Target, a DUF7661 domain-containing protein from Oxalobacteraceae: MPAIKFNVFGRLVQVVHTAEGWRSYYPGADGKRRPASFIIPDFIEEDELVQYLGDLFHESASPGNPEVLRLD

Starting nanobody, numbered sequentially along the chain: QVQLQESGGGLVQAGGSLRLTCALSERSSSLYAMGWFRQPPGKEREFVASLIVRTGRTHYTDSVKGRFTISRDNAENTLYLQMNSLKTEDTAVYYCAALLLRPVGGILAVIYWGQGTQVTVSS

Backbone model:
């Protein structure tokens, strides 16, 4: 499955559904992605990801970056 | 500090029913979701069912849809798993889990696990 891309209060995040659950990554300027340290538990469904990321990182919201957006 | 205690496991014949209970030691405003996982003999722990606390939305693994029902009693701070039409492949240790978001400063998310309750389904 291809990565699902998000703008999380200004930070780009990609998530991939795997056989063992969700894997999260930060994309690099070189086009390579690096594993993120935060978790997305198996019981969070794809249609819940925007809300989950918003709740997880809500302290990162700012007037210039007020929300989580799905980009793809 | 949140502790989870499962109960209700046991031995049951195929086709039978069991109701698992998970009691949380205290209420928490950080509680985001709860769920049930299971570990069959010789296998890794696998997802069974979950419930999002704020919305009440539920999710189930395919093999239990239509047979298992997850529910929560808000007044009792208790999660349930009603297991009907049990099959021998449902034999496992069942674990309750609670996902808390931002329970304390510096921690984004944490999962607390219960100790597990054995469910054995005989033919």

All structures and effects described here were predicted, and none came from measurement.

## Variant 1: H59V

Binder H59, in CDR2, lay against target E45. With H59V in place, the target was predicted to be engaged less well than by the running best, at this point the starting design. The variant had no reliable pose and was dropped. A short, nonpolar valine was plausibly a poorer neighbor for glutamate than a polar histidine.

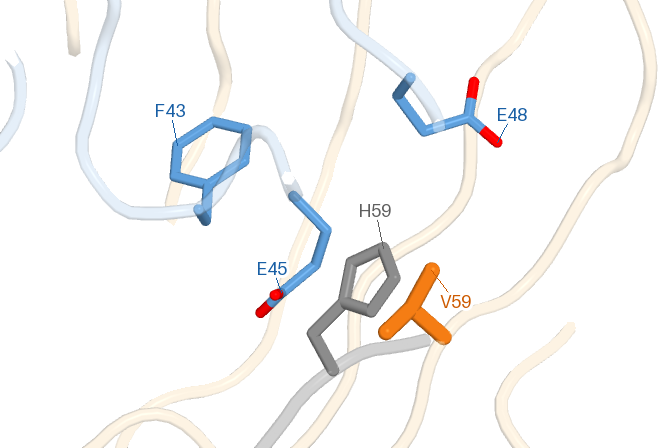
H59V near target F43, E45 and E48, with the old side chain in gray, the new one in orange and target residues in blue. In every panel, a dashed line is a polar contact in that particular model; a bond that most other predictions lack is treated as absent in the text.

## Variant 2: A109P

In CDR3, binder A109 only grazed target I39, Y52 and L56. After A109P, the binder showed a predicted gain in affinity, and the mutation was kept. Proline rested against target I39 and L56. Its ring probably filled this hydrophobic patch better and may also have stiffened the loop.

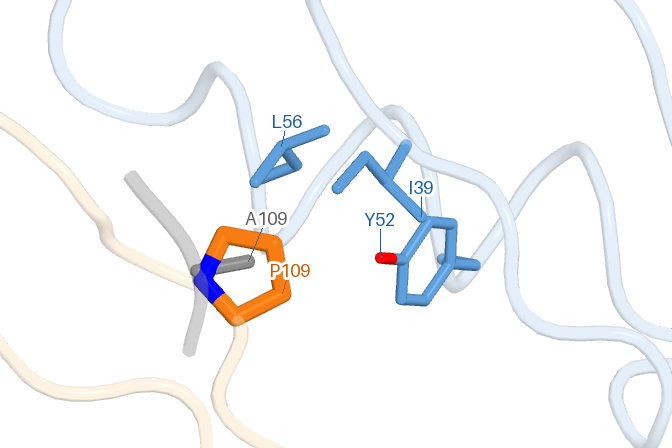
A109P near target I39, Y52 and L56.

## Variant 3: P109G

P109G removed the binder ring that rested on target I39 and L56. The result was likely a poorer binder than the running best, so proline stayed. No dependable pose emerged, but glycine offers no side chain and loosens the backbone, either of which could explain the loss.

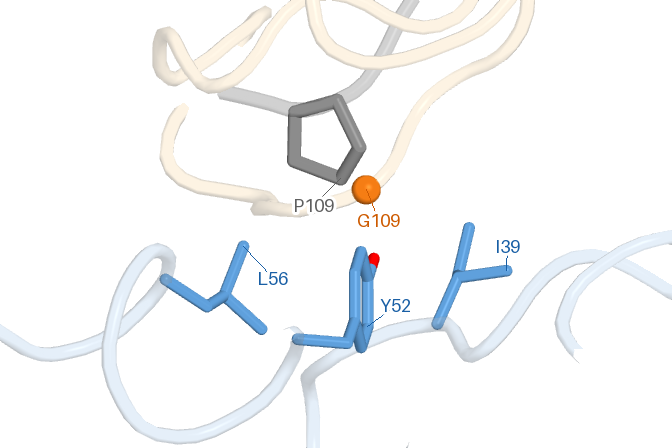
P109G near target I39, Y52 and L56.

## Variant 4: L99N

Binder L99, in CDR3, nestled among target P41, F43 and I44. L99N made predicted binding much weaker and was discarded. The pose was uncertain. Asparagine's amide needs hydrogen-bond partners, which these nonpolar side chains presumably could not supply.

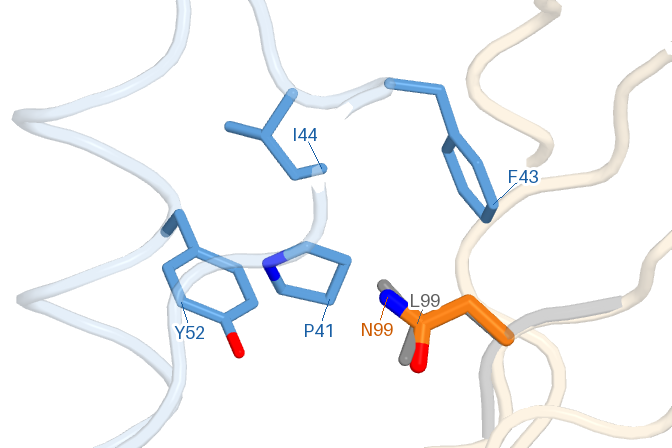
L99N near target P41, F43, I44 and Y52, with the variant laid onto the earlier design's pose.

## Variant 5: I52Y

Binder I52, in CDR2, touched target E48. The I52Y variant's predicted binding was far stronger than that of the running best, and it took over that role.

Tyrosine spanned target I44, E45 and E48 and hydrogen-bonded to E45. Nearby, binder Y32 gained a hydrogen bond to target D55, S50 switched its hydrogen bond from the F43 backbone to E45, F47 shifted from F43 to E45, and R57 lost its salt bridge to D47. A broad ring with a polar tip seemed to suit this mix of hydrophobic and acidic surface.

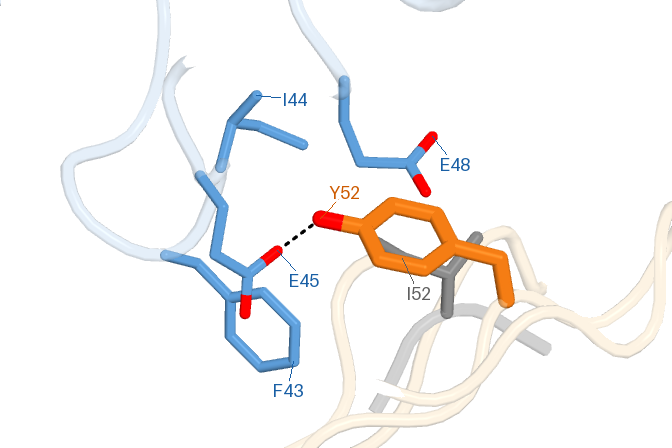
I52Y near target F43, I44, E45 and E48.

## Variant 6: Y52L

Binder Y52 covered target I44, E45 and E48, with a hydrogen bond to E45. With Y52L in place, the target was predicted to be engaged far less well, and tyrosine stayed. The variant could not be placed with confidence. Leucine lacks both ring and hydroxyl, so hydrophobicity alone was apparently not enough.

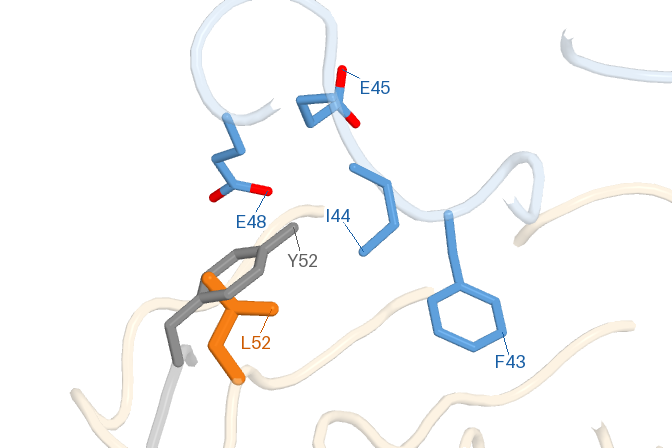
Y52L near target F43, I44, E45 and E48.

## Variant 7: R57P

In CDR2, binder R57 formed a salt bridge with target E48. After R57P, the binder showed a predicted loss in affinity, so arginine was retained. Proline still touched E48, and binder T55 reached target Q51, but the charge pair was gone. Either that loss or proline's constraint on the backbone could have been responsible.

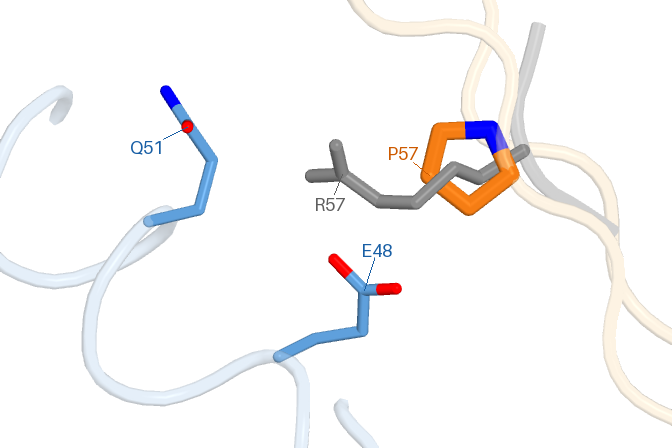
R57P near target E48 and Q51.

## Variant 8: Y52F

Y52F removed only the hydroxyl from binder Y52, which lay across target I44, E45 and E48 and hydrogen-bonded to E45. This was likely a poorer binder than the running best and was set aside.

Phenylalanine kept I44 and E48 but lost E45. Binder S50 also lost its bond to E45, while A33 and L99 slipped off target F43 and I44, respectively. New contacts with target D42, L56 and H58 evidently did not compensate. The hydroxyl probably helped hold the surrounding interface in place.

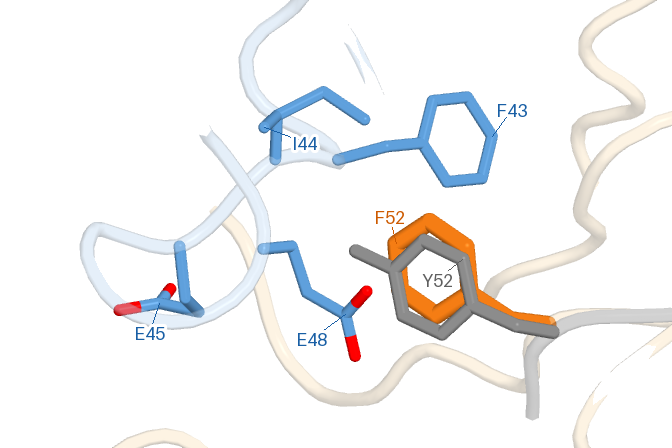
Y52F near target F43, I44, E45 and E48.

## Variant 9: I107Y

Binder I107, in CDR3, leaned on target L56. I107Y made predicted binding stronger and joined A109P and I52Y in the running best. Tyrosine kept L56 and also reached target H58, although binder A97 eased away from target F43. The longer aromatic side chain probably helped by covering more of this helical surface.

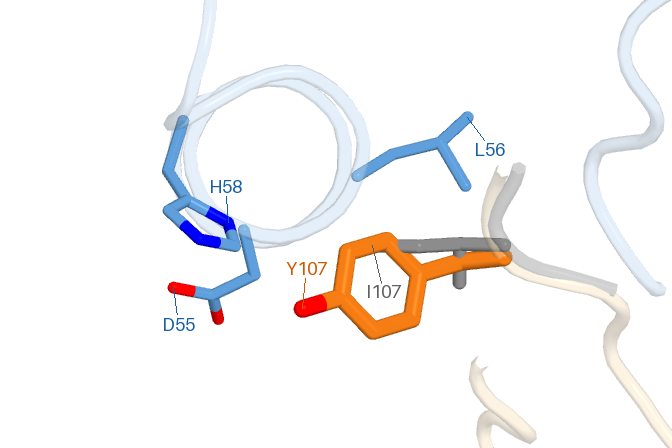
I107Y near target D55, L56 and H58.

## Variant 10: I111V

Binder I111, in CDR3, now only brushed target P41 and F43. The I111V variant's predicted binding was on par with that of the running best, which remained unchanged. Valine grazed P41, binder A97 regained target F43, and binder Y52 lost a hydrogen bond to the target's E45 backbone. Trimming such a marginal contact apparently mattered little.

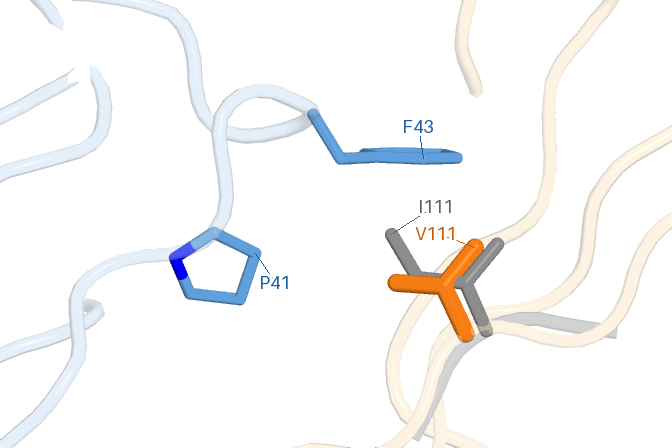
I111V near target P41 and F43.

## Variant 11: R54S

Binder R54, in CDR2, made a salt bridge with target D55. With R54S in place, the target was predicted to be engaged about as well as before, and the mutation was not adopted. Serine made no lasting contact, while binder A97 met target F43. The bridge seemed dispensable, perhaps because pairing the charges barely repaid the cost of taking them out of water.

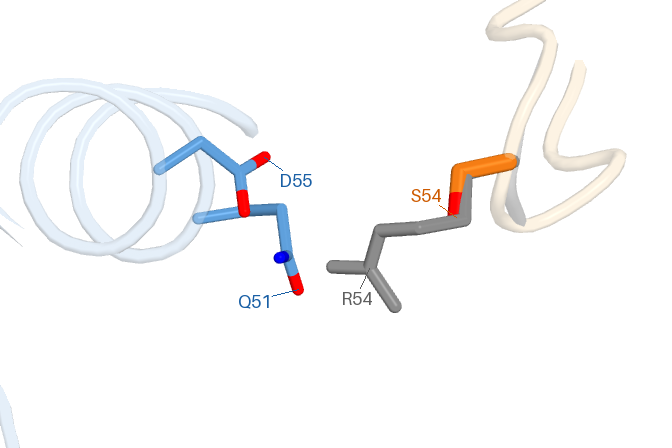
R54S near target Q51 and D55.

## Variant 12: Y52N

Binder Y52 lay over target I44, E45 and E48, hydrogen-bonding to E45's side chain and backbone. After Y52N, the binder showed a large predicted loss in affinity, and the variant was dropped. Asparagine merely skimmed E48. Binder P109 lost target P41, while I111 picked it up and F47 met target F43. Although polar, asparagine was probably too short to replace tyrosine.

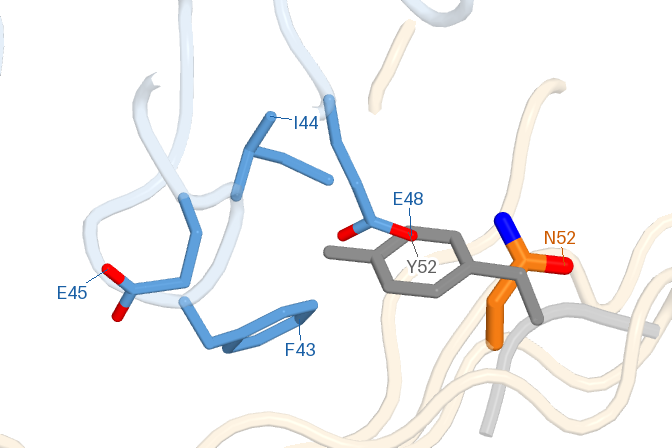
Y52N near target F43, I44, E45 and E48.

## Variant 13: A97F

Binder A97, at the base of CDR3, made only faint contact with target F43. A97F gave what was likely a poorer binder, so alanine stayed.

The new ring did meet F43, but binder F47 moved from target E45 to F43. Binder Y32 gave up target I44 and its hydrogen bond to D55, bonding instead to E48 and the backbone of target Y52. The added bulk may have displaced better interactions than it created.

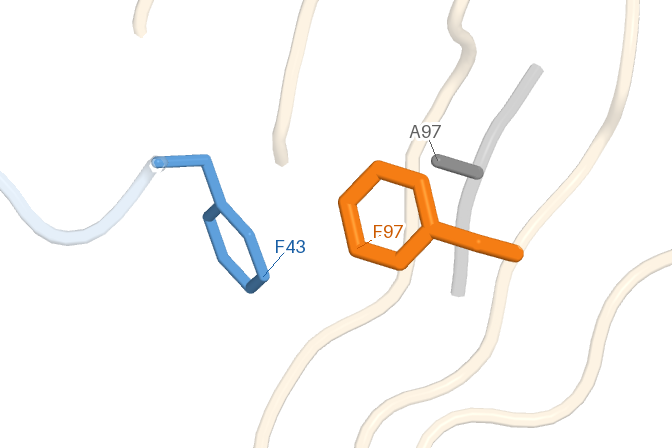
A97F near target F43.

## Variant 14: Y52I

Y52I restored the binder's original isoleucine in place of the tyrosine that covered target I44, E45 and E48 and hydrogen-bonded to E45. It made predicted binding much weaker and was not kept.

Isoleucine touched only E48. Starting contacts returned, from binder F47 and S50 to target F43 and from R57 to D47. Meanwhile, binder F47 left target E45, H59 lost a hydrogen bond to E48, and P109 lost P41. Tyrosine thus appeared to organize its neighbors as well as make its own contacts.

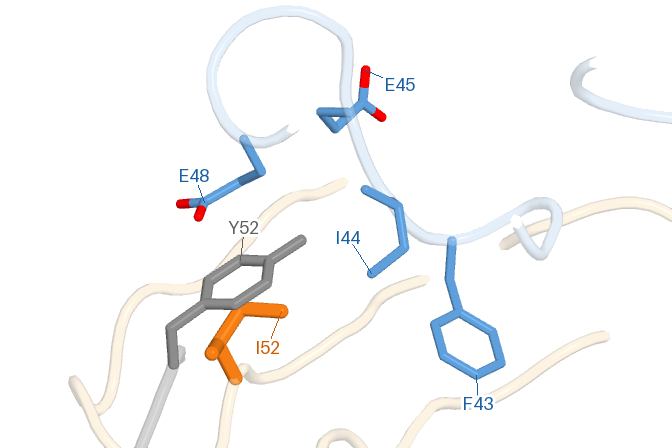
Y52I near target F43, I44, E45 and E48.

## Variant 15: P109L

Binder P109 now sat against target I39 and P41. The P109L variant's predicted binding was far weaker than that of the running best, so proline remained. There was no trustworthy pose to explain why. Since alanine and glycine had also fared worse, proline's compact shape or rigid backbone probably mattered more than hydrophobic bulk.

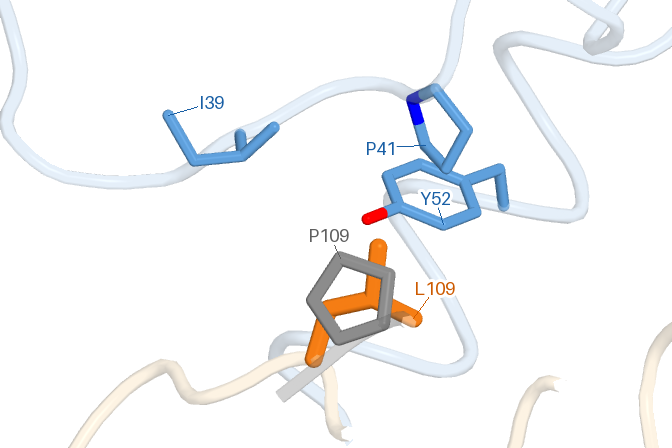
P109L near target I39, P41 and Y52.

## Variant 16: L99E

Binder L99 was tucked against target P41, F43 and I44. With L99E in place, the target was predicted to be engaged far less well, and leucine stayed. The binder adopted a different pose, in which glutamate touched target P63 and hydrogen-bonded to S62 and the G64 backbone. Like asparagine, it was presumably too polar for the original patch, where burying a charge would be costly.

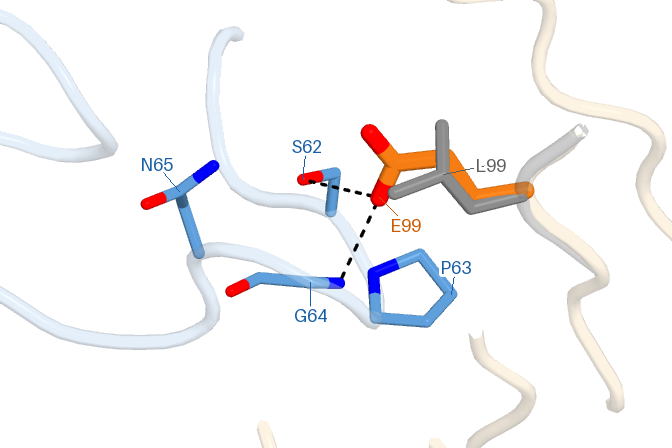
L99E near target S62, P63, G64 and N65, with the old binder laid onto the new pose.

## Variant 17: Y52F

Y52F was tried again, now alongside I107Y, with binder Y52 spanning target I44, E45 and E48 and bonding to E45's side chain and backbone. After the mutation, the binder showed a large predicted loss in affinity, and tyrosine was retained.

Phenylalanine again held I44 and E48 but not E45. Binder Y32 and L99 lost target I44 and F47 lost E45, though A97 gained F43. The repeated loss pointed to the hydroxyl as important in both backgrounds.

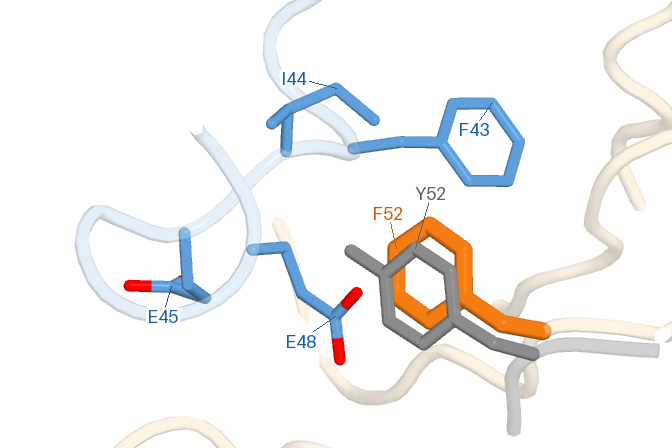
Y52F near target F43, I44, E45 and E48.

## The best design and what the target wants

The overall best carried I52Y, I107Y and A109P. It was predicted to bind far better than the start, with moderate confidence in the modelled interface.

Its sequence: QVQLQESGGGLVQAGGSLRLTCALSERSSSLYAMGWFRQPPGKEREFVASLYVRTGRTHYTDSVKGRFTISRDNAENTLYLQMNSLKTEDTAVYYCAALLLRPVGGYLPVIYWGQGTQVTVSS

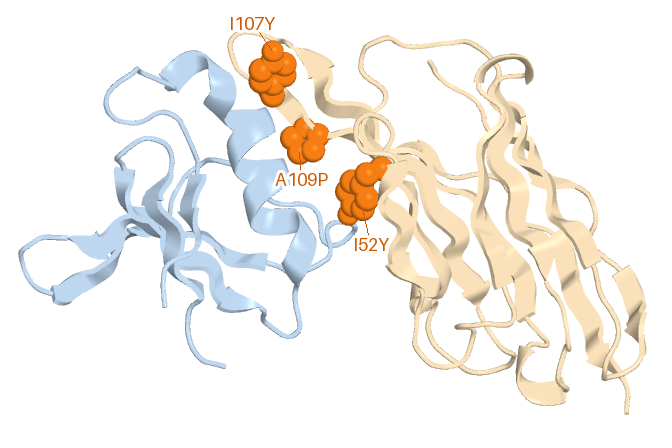
The final complex, with the target in pale blue, the binder in pale orange and side chains that differ from the start as orange spheres.

Above all, the predictions favored tyrosine at binder position 52, with its ring across target I44, E45 and E48 and its hydroxyl available to E45. They also favored hydrophobic leucine at binder 99 against target P41, F43 and I44, proline at 109 against I39 and P41, and tyrosine at 107 over L56 and H58. Beside acidic target E45 and E48, binder R57 and H59 were each preferred to the one nonpolar replacement tried. Binder Y32, A33, F37, F47, S50 and L101 also lined the interface but were never varied, and R54 and I111 tolerated smaller residues.

The predictions argued against losing the ring or hydroxyl at binder 52, placing polar or charged groups at 99, replacing proline at 109, and crowding target F43 with a bulky residue at 97.